The target is a PilZ domain-containing protein from Bacillaceae: MGDEKNRLMWLGLYRTRHFVVGGMTILQVNGREVATGSTKVYMEELNMEKLRFISRVQIPEDSKVLLGLSFMVADQLLQFKANILGVQANVKKRRYTYLVEFIIENDSDRQSLLTFVNKIQLANKQKKLRSVTQIAVEVE

The starting design is a 74-residue minibinder: NELLELASKATKKEAKEIYKKLEKLYEKEKKKKGDNVDKVMYIRAFFILQGKYEKEGYEKDEKEFFKELEEERQ

Modelled complex:
């Protein structure tokens, strides 16, 4: 079952400070190559294996799709293929949150992802230290 | 293909309304045809229509969407 594993994987994901804007295209549907163009996506959380992002486009759940994803962060292009593991839909807001697993085909792409994930982890530690000093003032 | 041609010819002004109509049509056809519905065609149409929003003068709407996401995060 996917729910318990997805919950545990969320505990291992690192949240970006702000949503990171990128692009998504569909590369295959049910094993067939397709051309769809690109739409914006908003990266929320990731680690070396999985990414959670928000899209305004519904991908039919009964389709097996291969995603192409790209993000430009601090002059580094991050790009990879991905499989969809799950989706949480808010149809009223036309907001679809996808959980995907990366398909990384070469060491260069893996290294770029590692560098980015390490930066997020460092930024989160620094924000935590700063938030402890500020929590009495701002939160909740 | 008729749906792809409709999506490609849609103006920016029409794209949101057509997107909603295609979502309803997809769900209706899925109930009628099940797995025989042409999912590739619908996916391509959705991407074409959403792309018109993102690139052609609707940056204000996408900026507001992004702002809502950031506000809900905290």
């Amino acid at each position: 079952m996917g729910d318990e594993k997805n919950r545990l994987m969320w505990l291992g994901l690192y949240r970006t400070r702000h949503f990171v804007v990128g692009g998504m295209t569909i590369l295959q549907v049910n094993g067939r190559e397709v051309a769809t163009g690109s739409t914006k996506v908003y990266m929320e959380e990731l680690n070396m294996e999985k990414l959670r992002f928000i899209s305004r486009v519904q991908i039919p759940e009964d389709s097996k799709v291969l995603l192409g994803l790209s993000f430009m962060v601090a002059d580094q292009l991050l790009q990879f293929k991905a499989n969809i593991l799950g989706v949480q839909a808010n149809v009223k807001k036309r907001r679809y949150t996808y959980l995907v697993e990366f398909i990384i085909e070469n060491d260069s792409d893996r290294q770029s992802l590692l560098t980015f994930v390490n930066k997020i982890q460092l930024a989160n530690k620094q924000k935590k230290l700063r938030s402890v000093t500020q929590i009495a003032v701002e939160v909740e | 293909n008729e749906l792809l041609e409709l999506a490609s010819k849609a103006t920016k002004k029409e794209a949101k309304e057509i997107y909603k109509k295609l979502e309803k049509l997809y769900e209706k056809e899925k109930k009628k045809k099940g797995d025989n519905v042409d999912k590739v065609m619908y996916i391509r149409a959705f991407f074409i229509l959403q792309g018109k929003y993102e690139k052609e003068g609707y940056e204000k709407d996408e900026k507001e969407f992004f702002k809502e996401l950031e506000e809900e995060r905290q």

The site spans several of the target's strands and loops. It offers nonpolar patches around Ile26 and Pro60 and around Phe19 and Tyr42, threonines at 36 and 39, and positive charges including Lys40, Arg56, Arg94 and Arg95. The binder meets it mainly with its third and fourth helices.

All structures and outcomes here come from computation, not from laboratory measurement. Each step edits the template, meaning the best binder so far, and is compared with it.

The first step, E23M, replaces a second-helix glutamate that only grazes the target's Gln58 and Tyr96. It likely makes a looser binder than the template. No reliable pose emerges, and the glutamate's sparse contacts do not explain the loss.

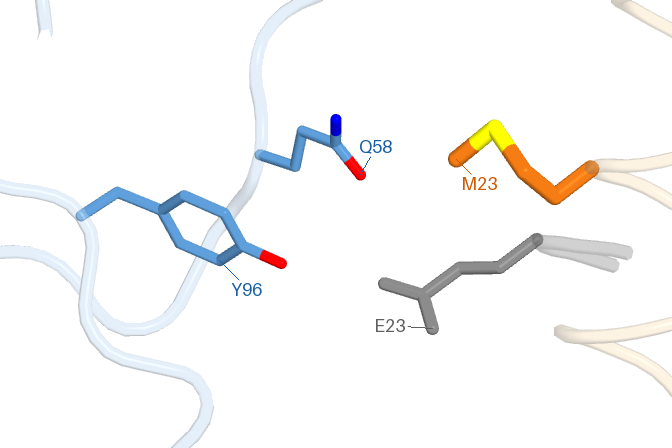
E23M near target Gln58 and Tyr96, with the old side chain gray, the new one orange and target residues blue. Here and below, any dashes link polar atoms that lie close in one sampled model; the text follows the consensus of the predictions, so the two can differ.

Next come E54Y and F65D. The binder's Glu54 hydrogen-bonds to target Thr39 and the Lys40 backbone, while its Phe65 rests against target Tyr42, Ile54, Arg56 and Arg95. According to the prediction, this variant binds far worse. It cannot be placed with confidence; losing either the hydrogen bonds or the aromatic packing could be responsible.

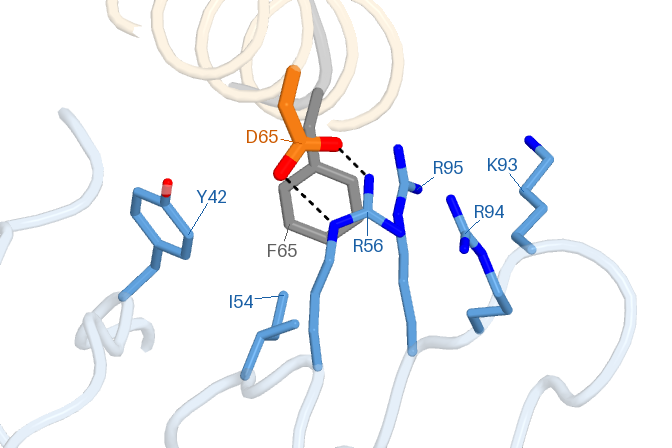
F65D among target Tyr42, Ile54, Arg56 and Arg95.

Step three pairs F66L with E72D. The phenylalanine touches target Phe19, Val21 and Tyr42, and the glutamate forms salt bridges with target Lys93 and Arg95. Predicted affinity improves greatly, and this variant becomes the template. Leucine keeps only the Tyr42 contact, aspartate preserves the bridges, and the binder's Tyr58 now reaches target Lys40 and Tyr42. Smaller side chains may let the fourth helix settle better, though this step cannot separate the edits.

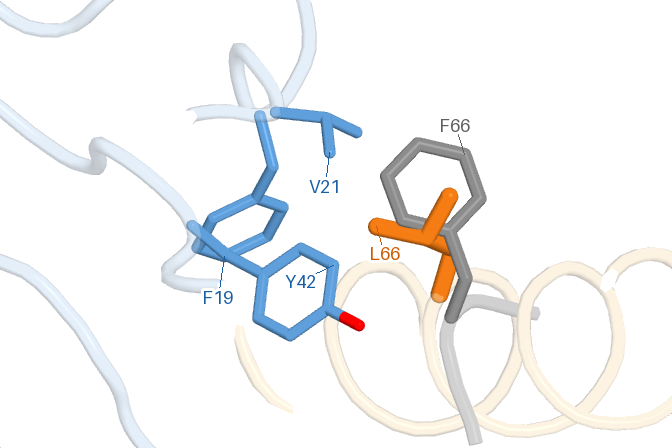
F66L beside target Phe19, Val21 and Tyr42.

E62K reverses the charge of a glutamate that touches target Val21, pairs with Lys40 and hydrogen-bonds to Tyr42. The edit is expected to lower affinity. The new lysine still touches Lys40 but makes neither polar bond, so an attraction has probably become a repulsion.

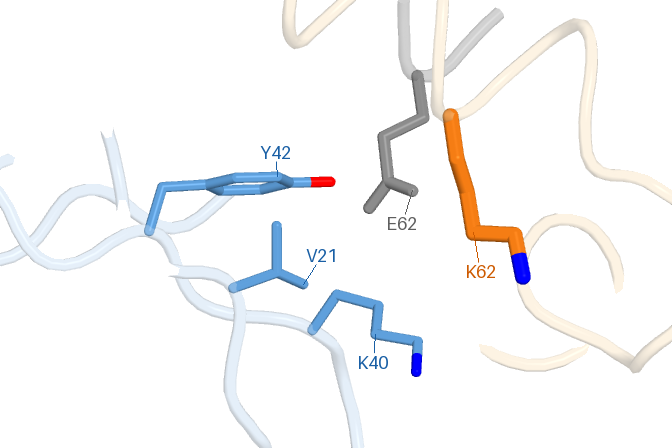
E62K beside target Val21, Lys40 and Tyr42.

Step five combines E23P and E68D. In this template, binder Glu23 hydrogen-bonds to target Tyr96, and binder Glu68 just brushes target Arg95. With both edits applied, predicted binding is reduced. The aspartate remains peripheral, while proline gives up the hydrogen bond. Proline also tends to disrupt helices, making it the likelier, though unproven, cause.

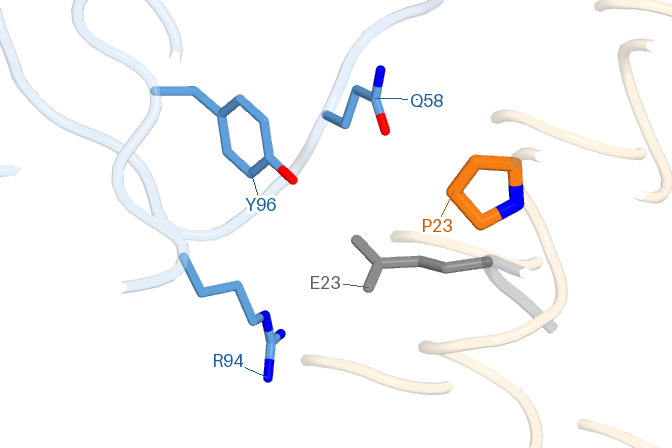
E23P near target Gln58, Arg94 and Tyr96.

L66F restores the original phenylalanine where leucine touches only target Tyr42. It likely makes a looser binder than the template. The ring regains target Phe19 and Val21, but binder Glu62 trades its salt bridge to target Lys40 for one to Arg56, and binder Tyr58 loses its bond to target Tyr42. Leucine thus helps in its own right, perhaps by leaving its neighbors room.

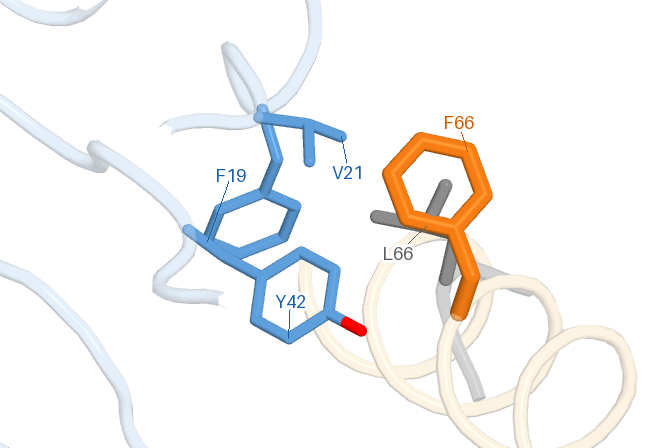
L66F with target Phe19, Val21 and Tyr42.

F47Y adds a hydroxyl to a third-helix ring lying against target Met24, Thr25, Ile26, Thr36, Thr39 and Val57. According to the prediction, the variant binds far worse, even though tyrosine hydrogen-bonds to Thr39 and the Met24 backbone. Those bonds may not repay the cost of fitting a larger group here and stripping away its water.

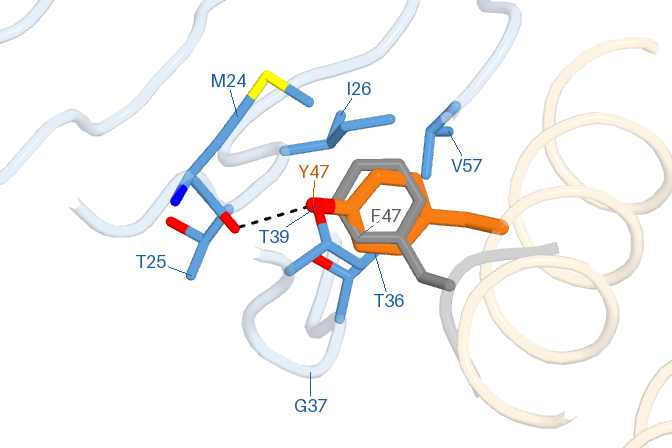
F47Y among target Met24, Ile26, Thr36, Thr39 and Val57.

F47V swaps the same ring, with the same broad contacts, for a small branched side chain. Predicted affinity improves, and valine joins the template. It touches just Ile26, Thr36 and Thr39 on the target, while the binder's Arg44 and Gln50 gain packing against those threonines. Less bulk plausibly lets the helix sit more snugly.

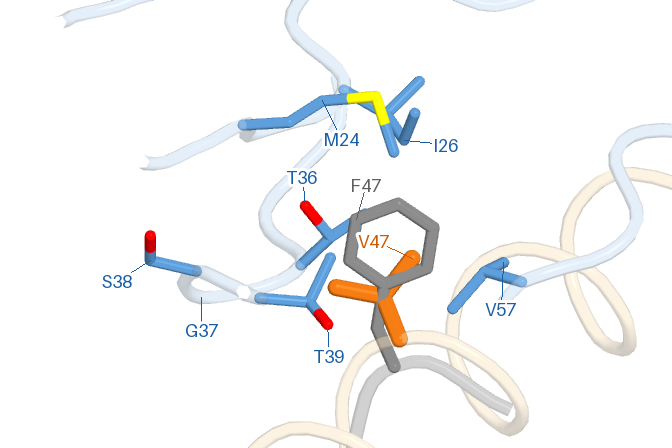
F47V among target Met24, Ile26, Thr36, Thr39 and Val57.

Step nine brings R44K and E54S. The arginine lies against target Val34 and Thr36 and bonds to the Ala35 backbone; the glutamate holds target Thr39 and Lys40. Together the edits are expected to lower affinity sharply. No dependable pose is found. Serine may be too short to replace glutamate's bonds, although the lysine could also contribute.

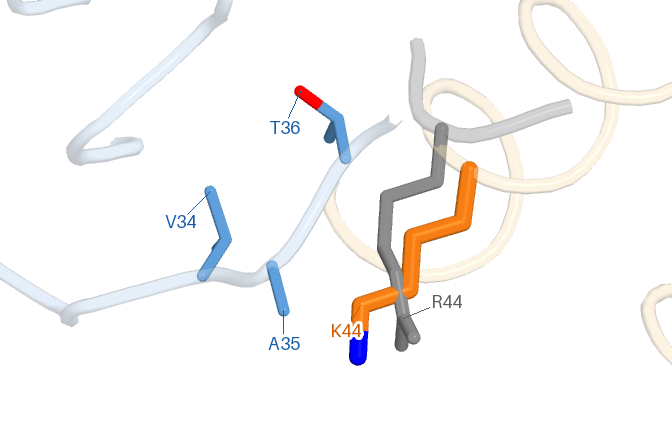
R44K beside target Val34, Ala35 and Thr36.

D72N neutralizes the aspartate that pairs with target Lys93 and Arg95. With it applied, predicted binding is roughly maintained, and the template keeps aspartate. Asparagine hardly reaches either partner, suggesting that these salt bridges add little, as is common for charges near water.

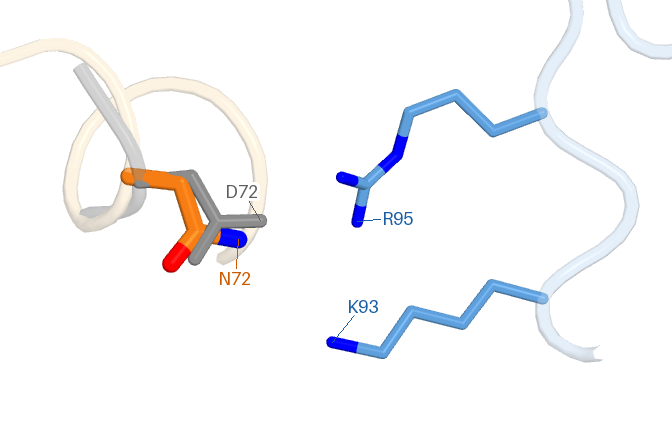
D72N near target Lys93 and Arg95.

L69Q and R73S alter the end of the fourth helix. The leucine contacts target Phe19, Tyr42, Ile54 and Arg95; the arginine lies against target Arg15 and Phe19 and bonds to the backbones of Thr16, Arg17 and Glu44. The pair likely makes a much looser binder. Glutamine loses Tyr42, and serine makes none of the backbone bonds. Both the missing bonds and a polar group in a greasy patch could hurt.

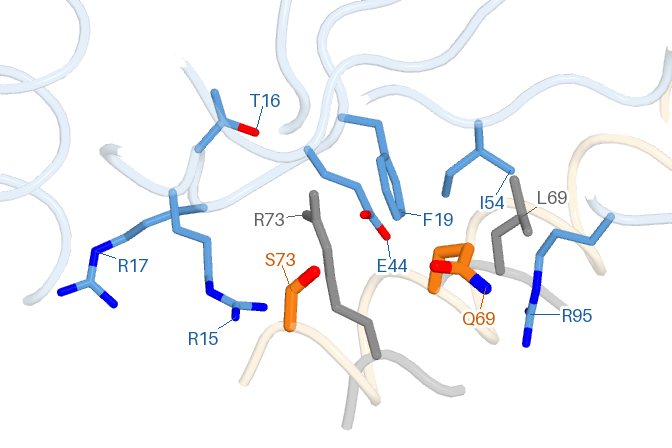
R73S and L69Q with target Arg15, Thr16, Arg17, Phe19, Glu44 and Ile54.

Step twelve is I43M with R44Q. The isoleucine touches target Ile26, Val29 and Pro60, and the arginine still engages target Val34, Ala35 and Thr36. According to the prediction, this variant binds better, so both edits enter the template. Methionine exchanges Val29 for target Ile59, glutamine keeps the packing without the backbone bond, and binder Tyr58 gains bonds to target Tyr42 and Arg56. Flexible methionine may fit this nonpolar patch better, but neither edit is tested alone.

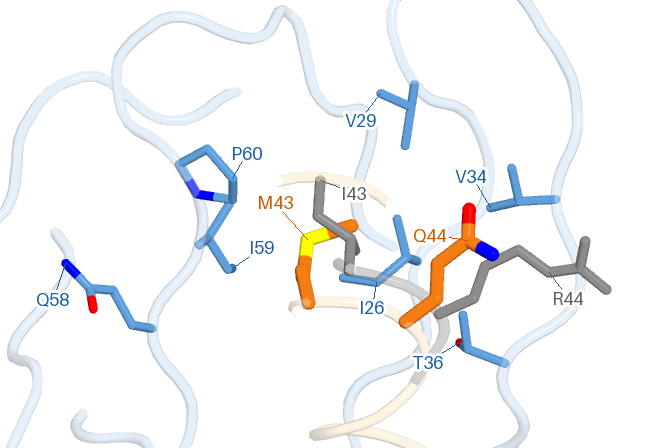
I43M and R44Q with target Ile26, Val29, Val34, Thr36, Ile59 and Pro60.

Y58A and F65L remove two rings: the tyrosine bonded to target Tyr42 and Arg56, and the phenylalanine nestled among those residues, Ile54 and Arg95. Predicted affinity declines steeply. Alanine makes no lasting contact, and leucine no longer reaches Ile54. The shorter side chains probably leave this surface poorly covered, with each one's share unknown.

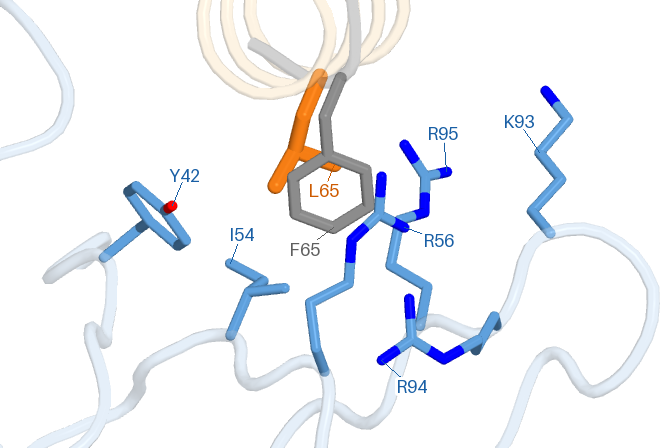
F65L among target Tyr42, Ile54, Arg56 and Arg95.

E54D shortens by one carbon the glutamate that bonds to target Thr39 and the Lys40 backbone. It is expected to lower affinity greatly. Aspartate finds no stable partner, the pose shifts, and binder Tyr19 lets go of target Arg56 and Arg94. Since the charge is unchanged, reach appears to be what matters.

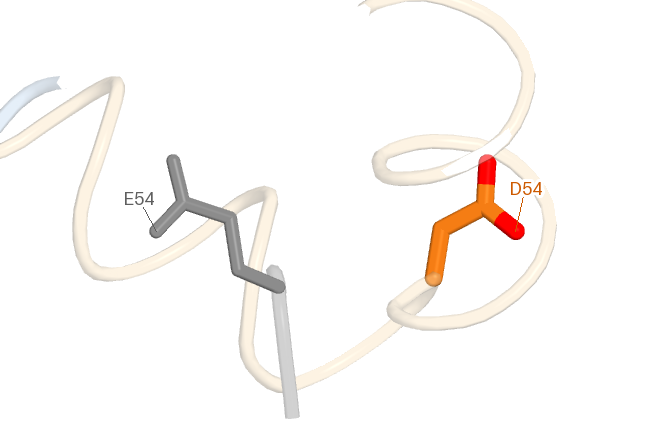
E54D, with the old binder overlaid on the new pose.

Q50E comes with E70A. The glutamine lies against target Arg56 and Val57 and hydrogen-bonds to Arg94, while binder Glu70 touches target Phe19. With both applied, modelled binding is much reduced. The new glutamate forms a salt bridge with Arg94, but alanine scarcely meets Phe19, binder Glu23 loses its own Arg94 bridge, and binder Tyr58 loses its hydrogen bonds. The added charge may simply compete for an occupied partner, and the lost packing may matter too.

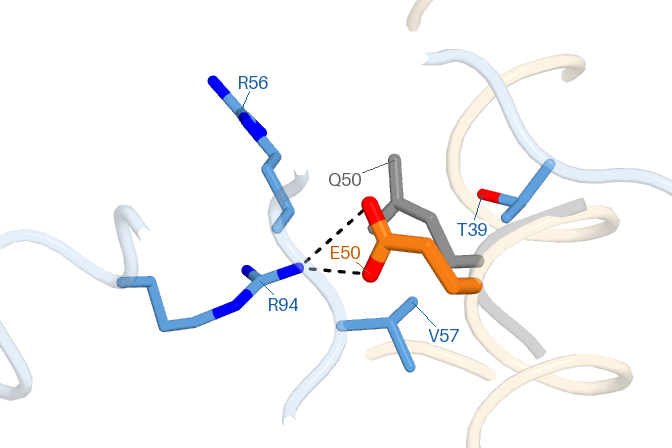
Q50E beside target Thr39, Arg56, Val57 and Arg94.

V47F and D72E bring back two starting residues, replacing a valine on target Thr36 and Thr39 and an aspartate paired with target Lys93 and Arg95. They likely make a far looser binder. The salt bridges persist and the ring touches more of the target, yet binder Met43 loses target Ile59. Crowding at binder position 47 would fit the earlier single edits there.

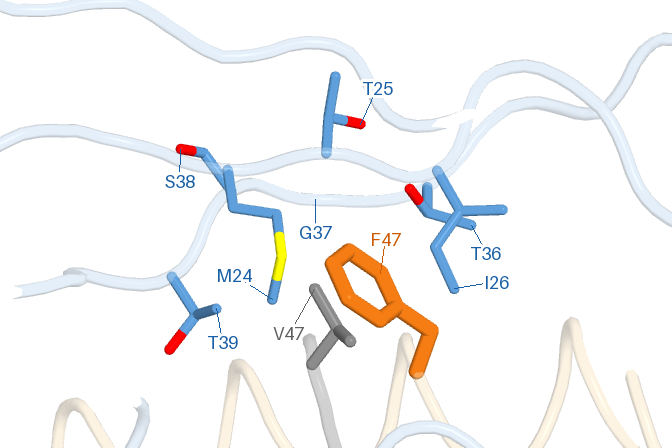
V47F among target Met24, Thr25, Ile26, Thr36 and Thr39.

Step seventeen combines G51S and E62D. The glycine skims target Ser38 and Thr39, and the glutamate bonds to target Lys40 and Tyr42. According to the prediction, the variant binds far worse. Serine gains a bond to the Ser38 backbone, while aspartate keeps Lys40 but loses Tyr42. Added bulk at the first position or shorter reach at the second could explain it.

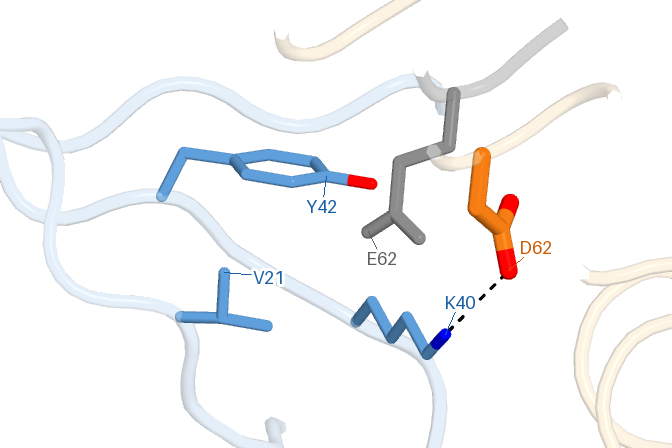
E62D beside target Val21, Lys40 and Tyr42.

Y26N accompanies another try of E54D. The tyrosine only brushes target Gln58, whereas the glutamate grips target Thr39 and Lys40. The pair is expected to lower affinity sharply. Neither new residue keeps a steady contact, and the pose shifts again. E54D did similar damage alone, so it may well account for this result.

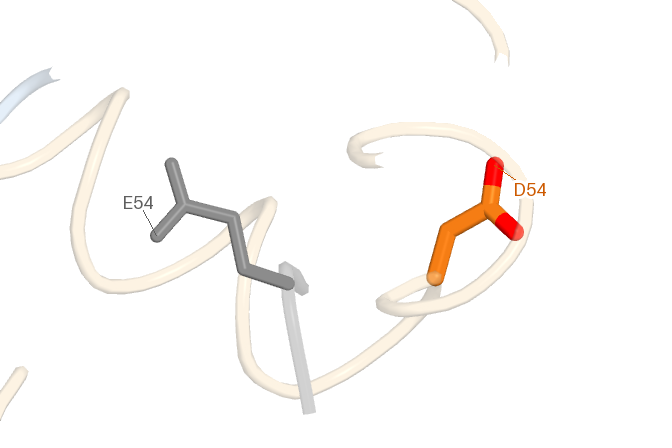
E54D in the double variant, with the old binder overlaid on the new pose.

Y58L and E62R change two residues that hydrogen-bond to target Tyr42 and also engage target Arg56 and Lys40, respectively. With both applied, predicted binding is greatly reduced. Leucine has no lasting contact, and arginine merely grazes target Val21 and Tyr42. The lost bonds and a positive charge near Lys40 are both plausible causes.

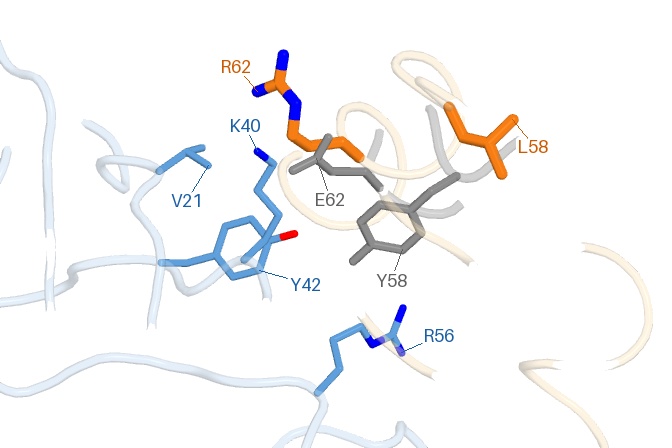
E62R and Y58L with target Val21, Lys40, Tyr42 and Arg56.

The best design is the template from step twelve, carrying I43M, R44Q, F47V, F66L and E72D. Its interface is confidently modelled, and it is predicted to bind far better than the starting design.

Its sequence is: NELLELASKATKKEAKEIYKKLEKLYEKEKKKKGDNVDKVMYMQAFVILQGKYEKEGYEKDEKEFLKELEEDRQ

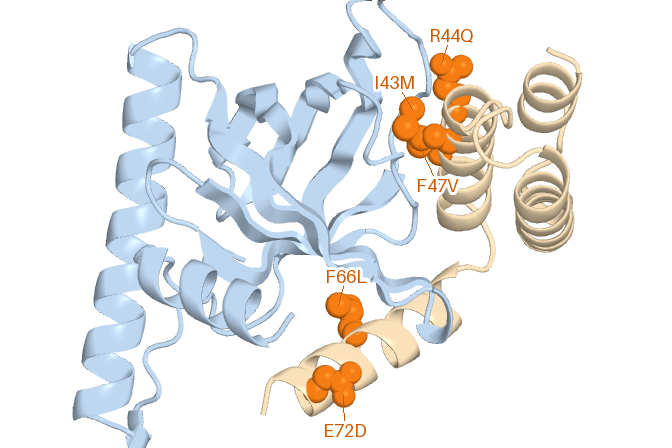
The final complex, with the target pale blue, the binder pale orange and side chains that differ from the start as orange spheres.

Against this target, the predictions favor a binder with polar side chains long enough to reach their partners. The clearest case is glutamate at binder position 54, bonded to target Thr39 and the Lys40 backbone. Glutamate at 62 likewise suits target Lys40 and Tyr42. Paired edits suggest, less directly, keeping the binder's Gln50, Tyr58 and Arg73 for hydrogen bonds, its Phe65 and Leu69 for nonpolar packing, and its Met43 and Gln44 together.

The predictions also favor modest nonpolar side chains, valine at 47 and leucine at 66, over rings that touch more of the target. The charge at 72 appears dispensable. They argue against shortening the binder's Glu54, putting a positive charge at 62 or replacing its Glu23, and against assuming that a new hydrogen bond or salt bridge helps before checking what its neighbors lose.